# Mutating a nanobody against a RelE/ParE family toxin

The target is a bacterial RelE/ParE family toxin from a type II toxin-antitoxin system, or possibly one domain of it.

Target sequence: MLKLNLSRDALDFLKSLPGKQYKQVVGTLFKLLELPEPHDSQPLKGYSYRRVDIGEYRIVYSVQEDELRIPLIGKRNDDDVYKRLERKEN

Starting nanobody: EVQLVESGGGLVQPGRSLTLSCAASGSTDDSPVAGWYRQAPGKQRELVAAILLEDTYYADSVKGRFTISRDNAKNSIYLQMNSLRPEDTALYYCARLKQSLNDKWYWGQGTQVTVSS

The site spans a target strand, K3 to L6, and a helical surface where L11, L14, Y22, V26 and F30 lie among charged R8, K15, K23 and E34. Numbering runs sequentially along each chain, without an antibody scheme.

Every structure and binding outcome here is a computer prediction, with nothing measured. Each step mutates the incumbent, the best design so far. We begin with a nanobody that has no reliable placement on the toxin, so its contacts are unknown.

## L53F/L97Y/Q99E

What happens if two binder leucines, in the CDR2 and CDR3 loops, become aromatic while a CDR3 glutamine turns acidic? The trio is predicted to destabilize the complex. The variant's position is uncertain too, so no contacts explain why.

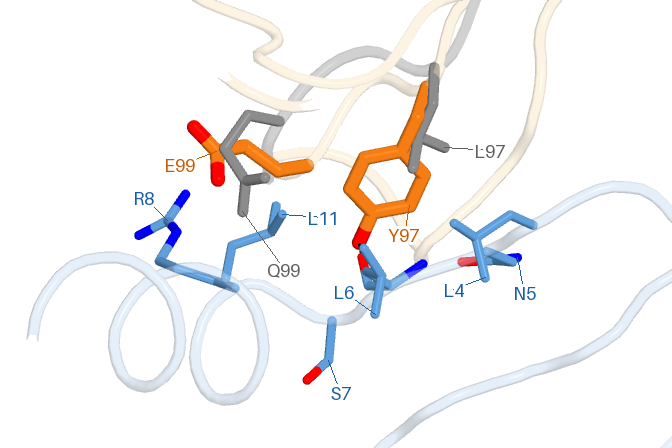
L97Y/Q99E near target N5, L6 and R8, with old side chains gray, new ones orange and target residues blue. Throughout, dashed lines are the polar contacts of just the one model drawn; the discussion ignores those that don't recur across predictions.

## Q99P

Does a proline alone suit CDR3? It is predicted to destabilize the complex. Proline restricts the backbone and removes an amide hydrogen, but without a dependable structure that explanation is a guess.

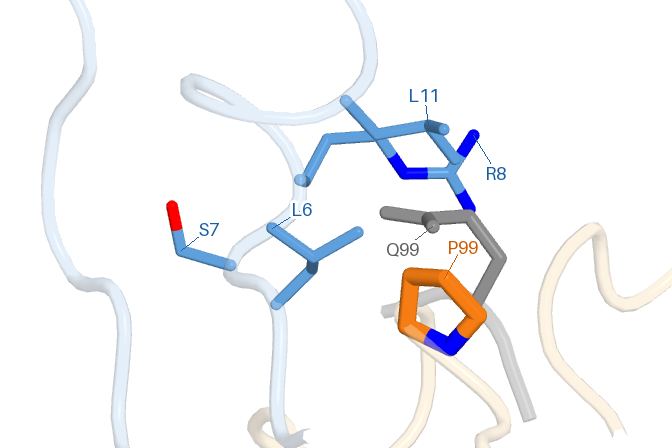
Q99P beside target L6, S7, R8 and L11.

## D55A/Y57E/S100D

Suppose CDR2 loses an aspartate and trades a tyrosine for glutamate, while CDR3 gains an aspartate: what follows? Destabilization is predicted. The binder grows more negative, though where those charges land is unresolved.

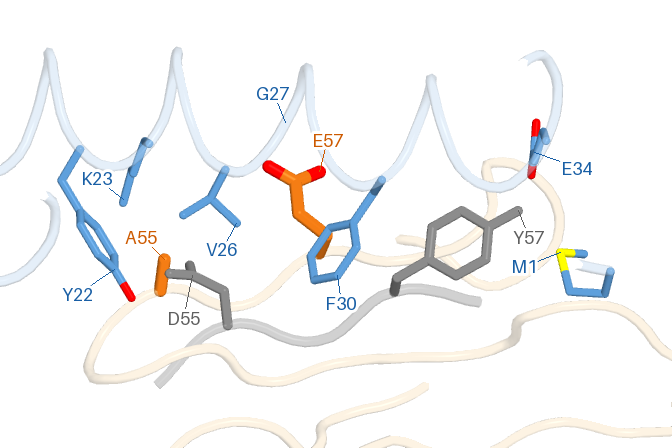
D55A/Y57E with target Y22, K23, F30 and E34.

## D55F/Y57M/Q99R

How about two hydrophobic replacements in CDR2 and a positive charge in CDR3? Together they are expected to destabilize the complex. No trustworthy arrangement emerges, and the blame cannot be divided.

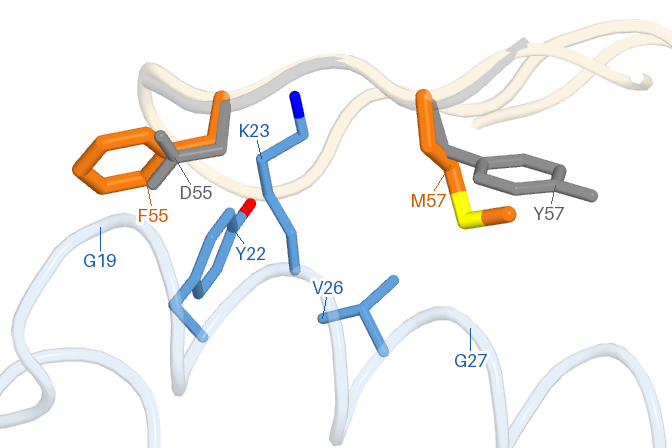
D55F/Y57M near target Y22, K23 and V26, with the old binder overlaid on the new pose.

## L53E/E54M/T56F

What if CDR2's acid moves from position 54 to 53, methionine takes its place, and threonine 56 becomes aromatic? The modelled complex is less stable, with no reliable contacts to suggest a cause.

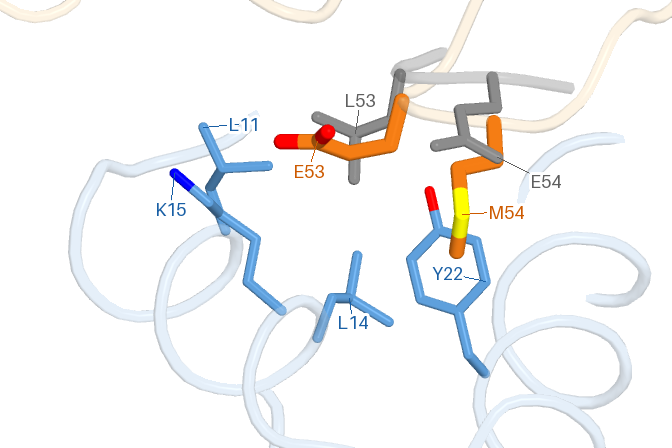
L53E/E54M beside target L11, L14, K15 and Y22.

## Y57V

Can a small, branched valine stand in for this CDR2 tyrosine? The swap is predicted to destabilize the complex. The ring or its hydroxyl may matter, although the unsettled geometry cannot tell us which.

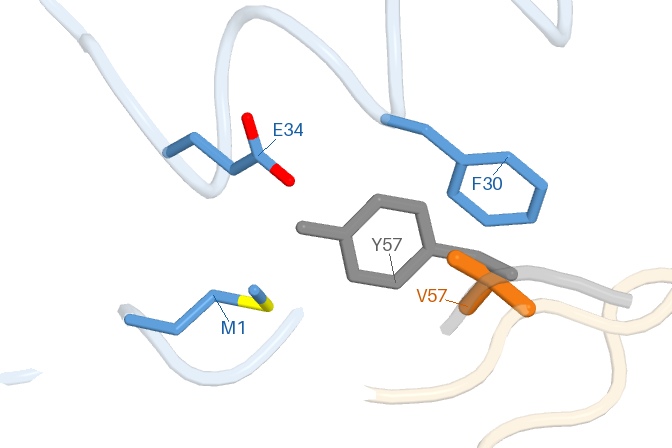
Y57V with target M1, F30 and E34.

## L52W/D55E/Y57L

How does CDR2 respond to a bulky tryptophan, a longer acid and leucine in place of tyrosine? Predicted stability falls. The binder still lacks a clear position, leaving the cause open.

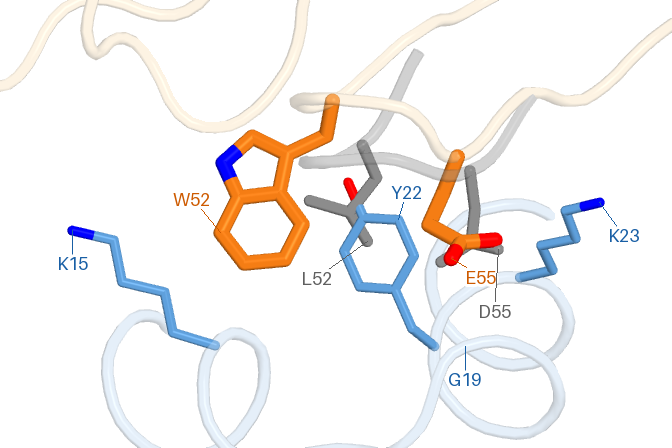
L52W/D55E near target K15, Y22 and K23, with the old binder overlaid on the new pose.

## L52N

What does a polar amide do in place of this similarly sized CDR2 leucine? It is computed to destabilize the complex. Lost hydrophobic character is a plausible reason, though no firm contacts confirm it.

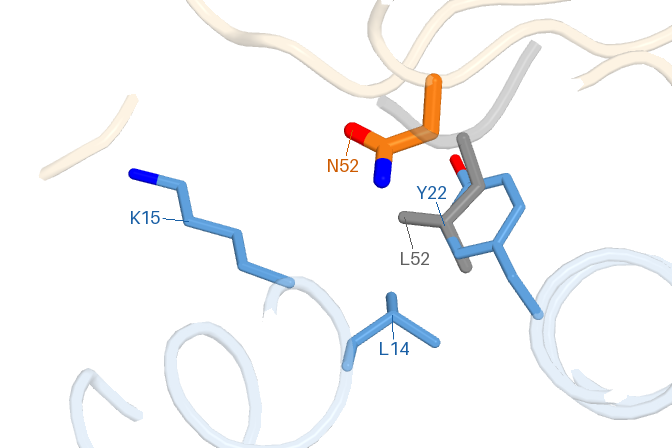
L52N near target L14, K15 and Y22, with the old binder overlaid on the new pose.

## L52F/L53F/D55E

And if both CDR2 leucines become phenylalanines while the nearby acid lengthens? This combination is also predicted to destabilize the complex. The rings might fit poorly, but the placement is too doubtful to say.

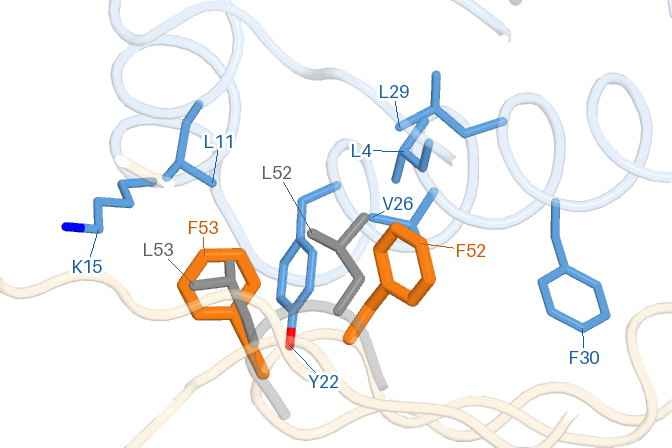
L52F/L53F among target L11, Y22, V26 and F30.

## L52M

Is flexible, hydrophobic methionine interchangeable with leucine at this CDR2 position? The prediction is a less stable complex, again without dependable contacts. Leucine's branched shape may count alongside its greasiness.

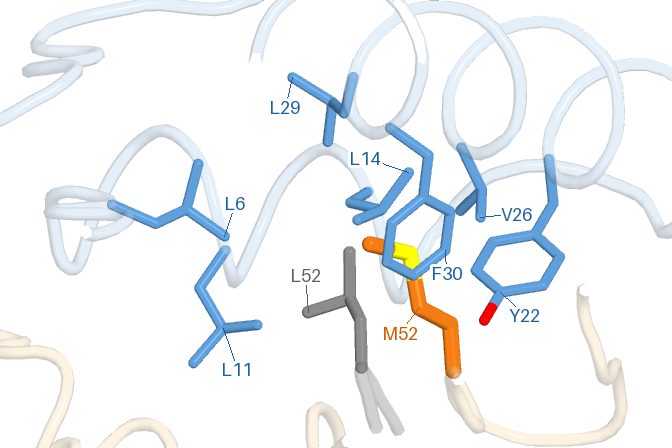
L52M among target L6, L14, V26 and F30.

## L53M

What does the same swap do one residue further along CDR2? Predicted stability is essentially unchanged. Binder M53 can now be located against target L11, L14, K15 and Y22, a reasonable setting for methionine, yet those contacts bring no clear advantage. The starting design remains the incumbent.

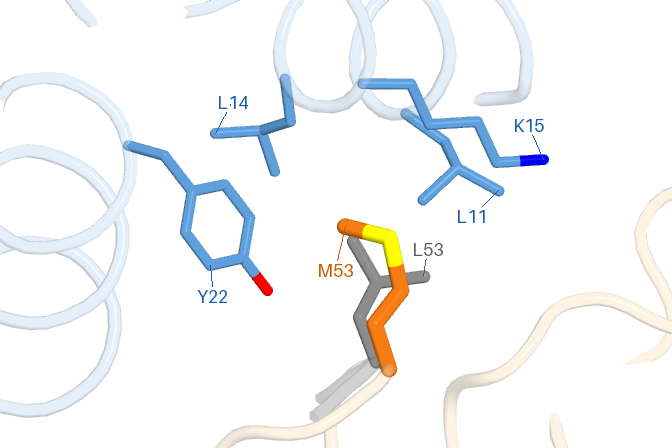
L53M beside target L11, L14, K15 and Y22.

## W105Y

What comes of exchanging a CDR3 tryptophan, whose partners are unknown, for tyrosine? The mutation is predicted to stabilize the complex greatly, and this variant becomes the incumbent.

Binder Y105 lies against target K3 and L4 and hydrogen-bonds to the L4 backbone. A strand's exposed backbone offers polar partners in fixed orientations. Tyrosine probably presents its hydroxyl at a suitable distance and angle, whereas the larger tryptophan carries its donor elsewhere.

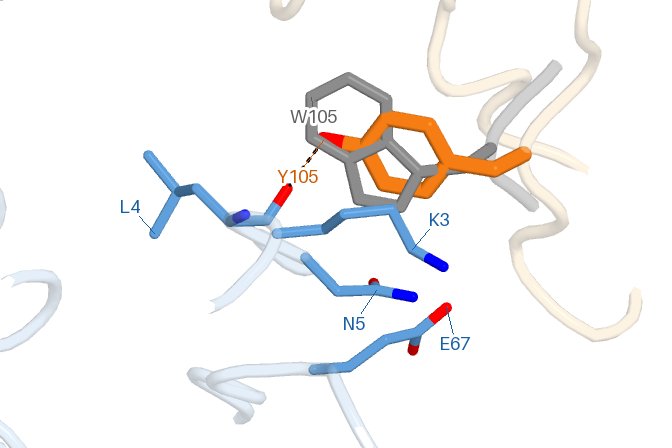
W105Y with target K3, L4, N5 and E67.

## Y105I

Binder Y105 touches target K3 and L4 and bonds to the latter's backbone, so how does isoleucine compare? It is predicted to destabilize the complex severely, and the binder's placement becomes uncertain. Isoleucine has neither ring nor hydroxyl, suggesting that hydrophobicity alone is insufficient here.

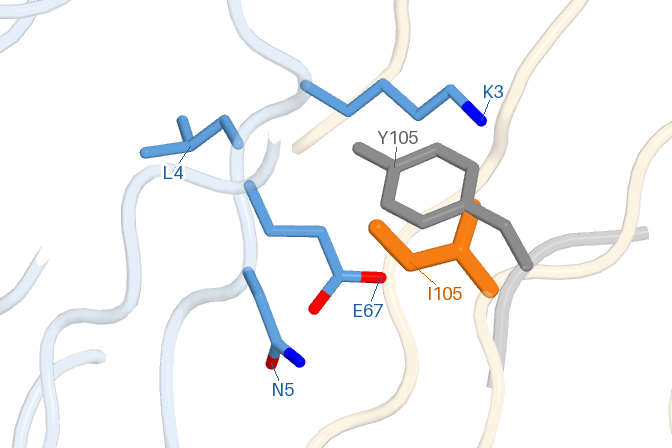
Y105I beside target K3, L4, N5 and E67.

## P32D/L53I/L97V

In the binder, CDR1's P32 touches target L11, CDR2's L53 meets target L11 and Y22, and CDR3's L97 rests on target N5. What if all three change? The set is predicted to destabilize the complex and is dropped.

Yet D32 keeps target L11 and forms a salt bridge with K15, I53 adds target L14 and K15, and V97 retains target N5. Binder Q99 also gains packing against target R8 and L11. These contacts do not explain the loss. Giving up proline's rigidity or stripping water from aspartate might be costly, but neither is tested separately.

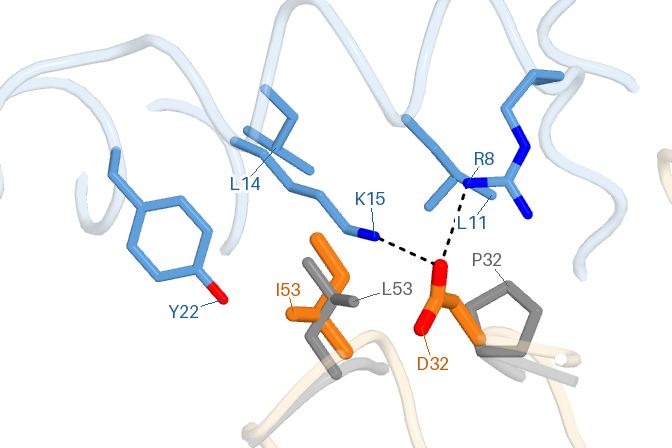
P32D/L53I with target R8, L11, L14, K15 and Y22.

## Y105F

Binder Y105 offers target K3 and L4 a ring to lean on, plus a hydrogen bond to the L4 backbone. What happens when only its hydroxyl goes? A large destabilization is predicted, and no reliable pose survives. With tryptophan, isoleucine and phenylalanine all far behind tyrosine, the hydroxyl's bond is the likeliest distinction.

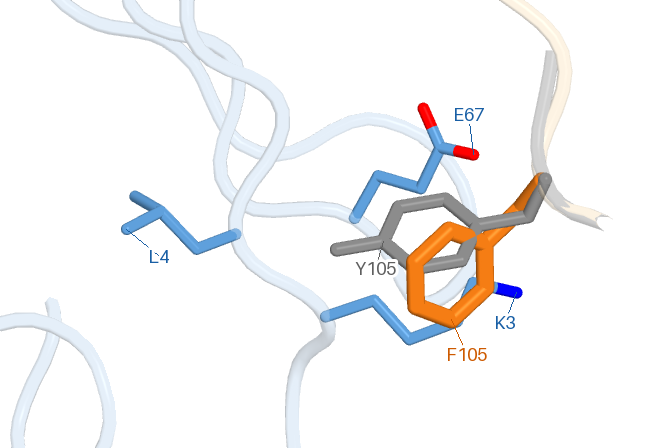
Y105F near target K3, L4 and E67, superimposed on the incumbent's pose.

## D55W

Binder D55 in CDR2 contacts target Y22, V26 and F30, hydrogen-bonding to Y22 and forming a salt bridge with K23. How does tryptophan fare on this mixed surface? It is expected to destabilize the complex sharply, and the binder can no longer be placed with confidence. Removing the carboxylate presumably sacrifices the polar interactions, while the large ring may crowd the helix.

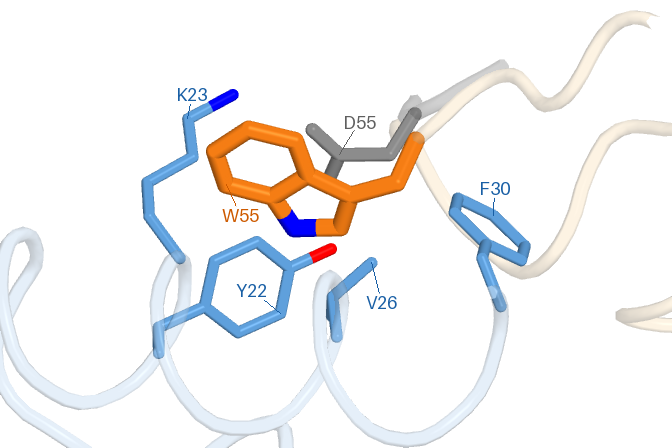
D55W near target Y22, K23, V26 and F30, superimposed on the incumbent's pose.

## L52D

Binder L52 in CDR2 sits against target V26 and F30. What would aspartate do there? Computed stability drops steeply, and the geometry becomes unreliable. Burying a charge against nonpolar side chains is probably expensive. Asparagine and methionine also lost ground in the starting design, consistent with a preference for leucine's chemistry and shape together.

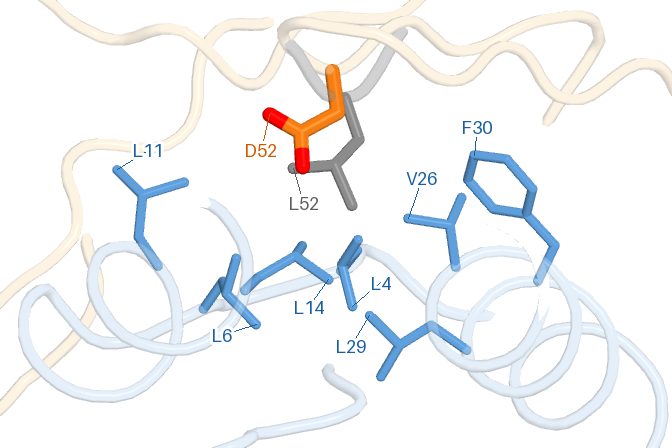
L52D among target L4, L14, V26 and F30, superimposed on the incumbent's pose.

## Q99M/L101R/D103N

In the binder's CDR3, Q99 hydrogen-bonds to the backbone of target L6, L101 has no persistent partner, and D103 uses its own backbone to bond with target N5. What results from replacing all three? The combination is predicted to stabilize the complex and is carried forward as the incumbent.

M99 now nestles against target S7, R8 and L11, while N103 hydrogen-bonds to target N5 and the L6 backbone. R101 makes no lasting target contact, and binder L52 gains target L4. Asparagine may take over glutamine's backbone bond, freeing position 99 for hydrophobic packing, although no single mutation can claim the credit.

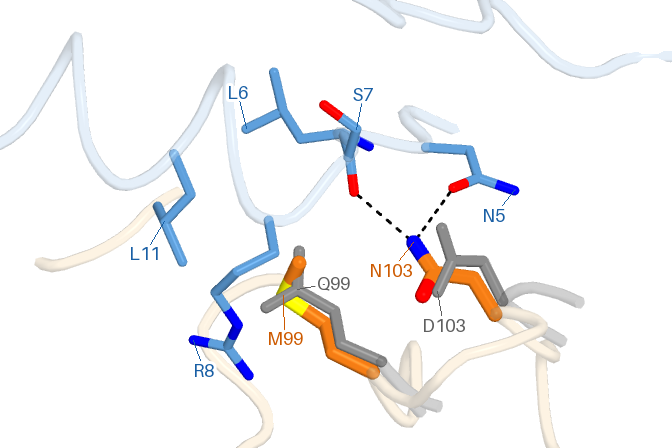
Q99M/D103N with target N5, L6, S7, R8 and L11.

## D55E

Binder D55 still bonds to target Y22, pairs with K23 and touches V26 and F30. Does one extra methylene matter? Predicted stability stays about level, so the incumbent stands.

E55 lies against target Y22, K23, V26 and F30 without the former hydrogen bond or salt bridge. The backbone of binder E54 now bonds to target Y22, while binder L52 loses target L14. Gains and losses may cancel, which suggests that the salt bridge itself is dispensable.

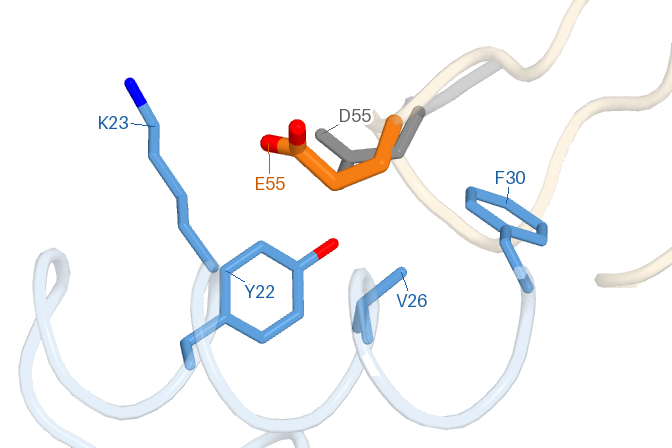
D55E beside target Y22, K23, V26 and F30.

## What this target wants

The best design overall carries Q99M/L101R/D103N/W105Y. It is predicted to form a far more stable complex than the starting nanobody, with moderate confidence in the interface.

Final sequence: EVQLVESGGGLVQPGRSLTLSCAASGSTDDSPVAGWYRQAPGKQRELVAAILLEDTYYADSVKGRFTISRDNAKNSIYLQMNSLRPEDTALYYCARLKMSRNNKYYWGQGTQVTVSS

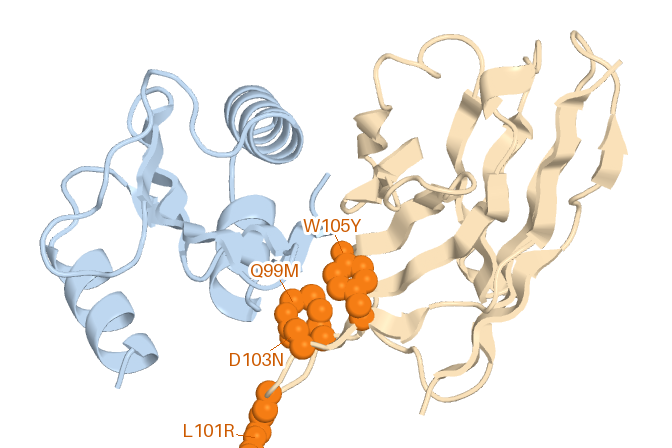
The whole final complex, with the target pale blue, the binder pale orange and the Q99M/L101R/D103N/W105Y side chains as orange spheres.

Along the target's strand, the predictions favor side chains that hydrogen-bond to backbone. The clearest case is tyrosine at binder position 105, reaching target L4. Binder N103 reaches target L6, and M99 covers target S7, R8 and L11, though these two are supported only as a group with R101.

On the helical surface, the predictions favor leucine at binder position 52, amid target L4, L6, L14, V26 and F30. Position 53 accepts leucine or, in the starting design, methionine. Position 55 takes either acid near target Y22 and K23. Binder Y57, which touches target F30 and bonds to E34, also appears worth keeping. Around this core, binder D30 pairs with target R8, and framework Y37 and W107 rest on target K3, all untested by mutation.

The predictions argue against removing the hydroxyl at binder position 105, putting a polar or charged residue at 52, or placing tryptophan at 55. They also caution against judging by contacts alone, since a variant can touch more of this toxin and still form a less stable modelled complex.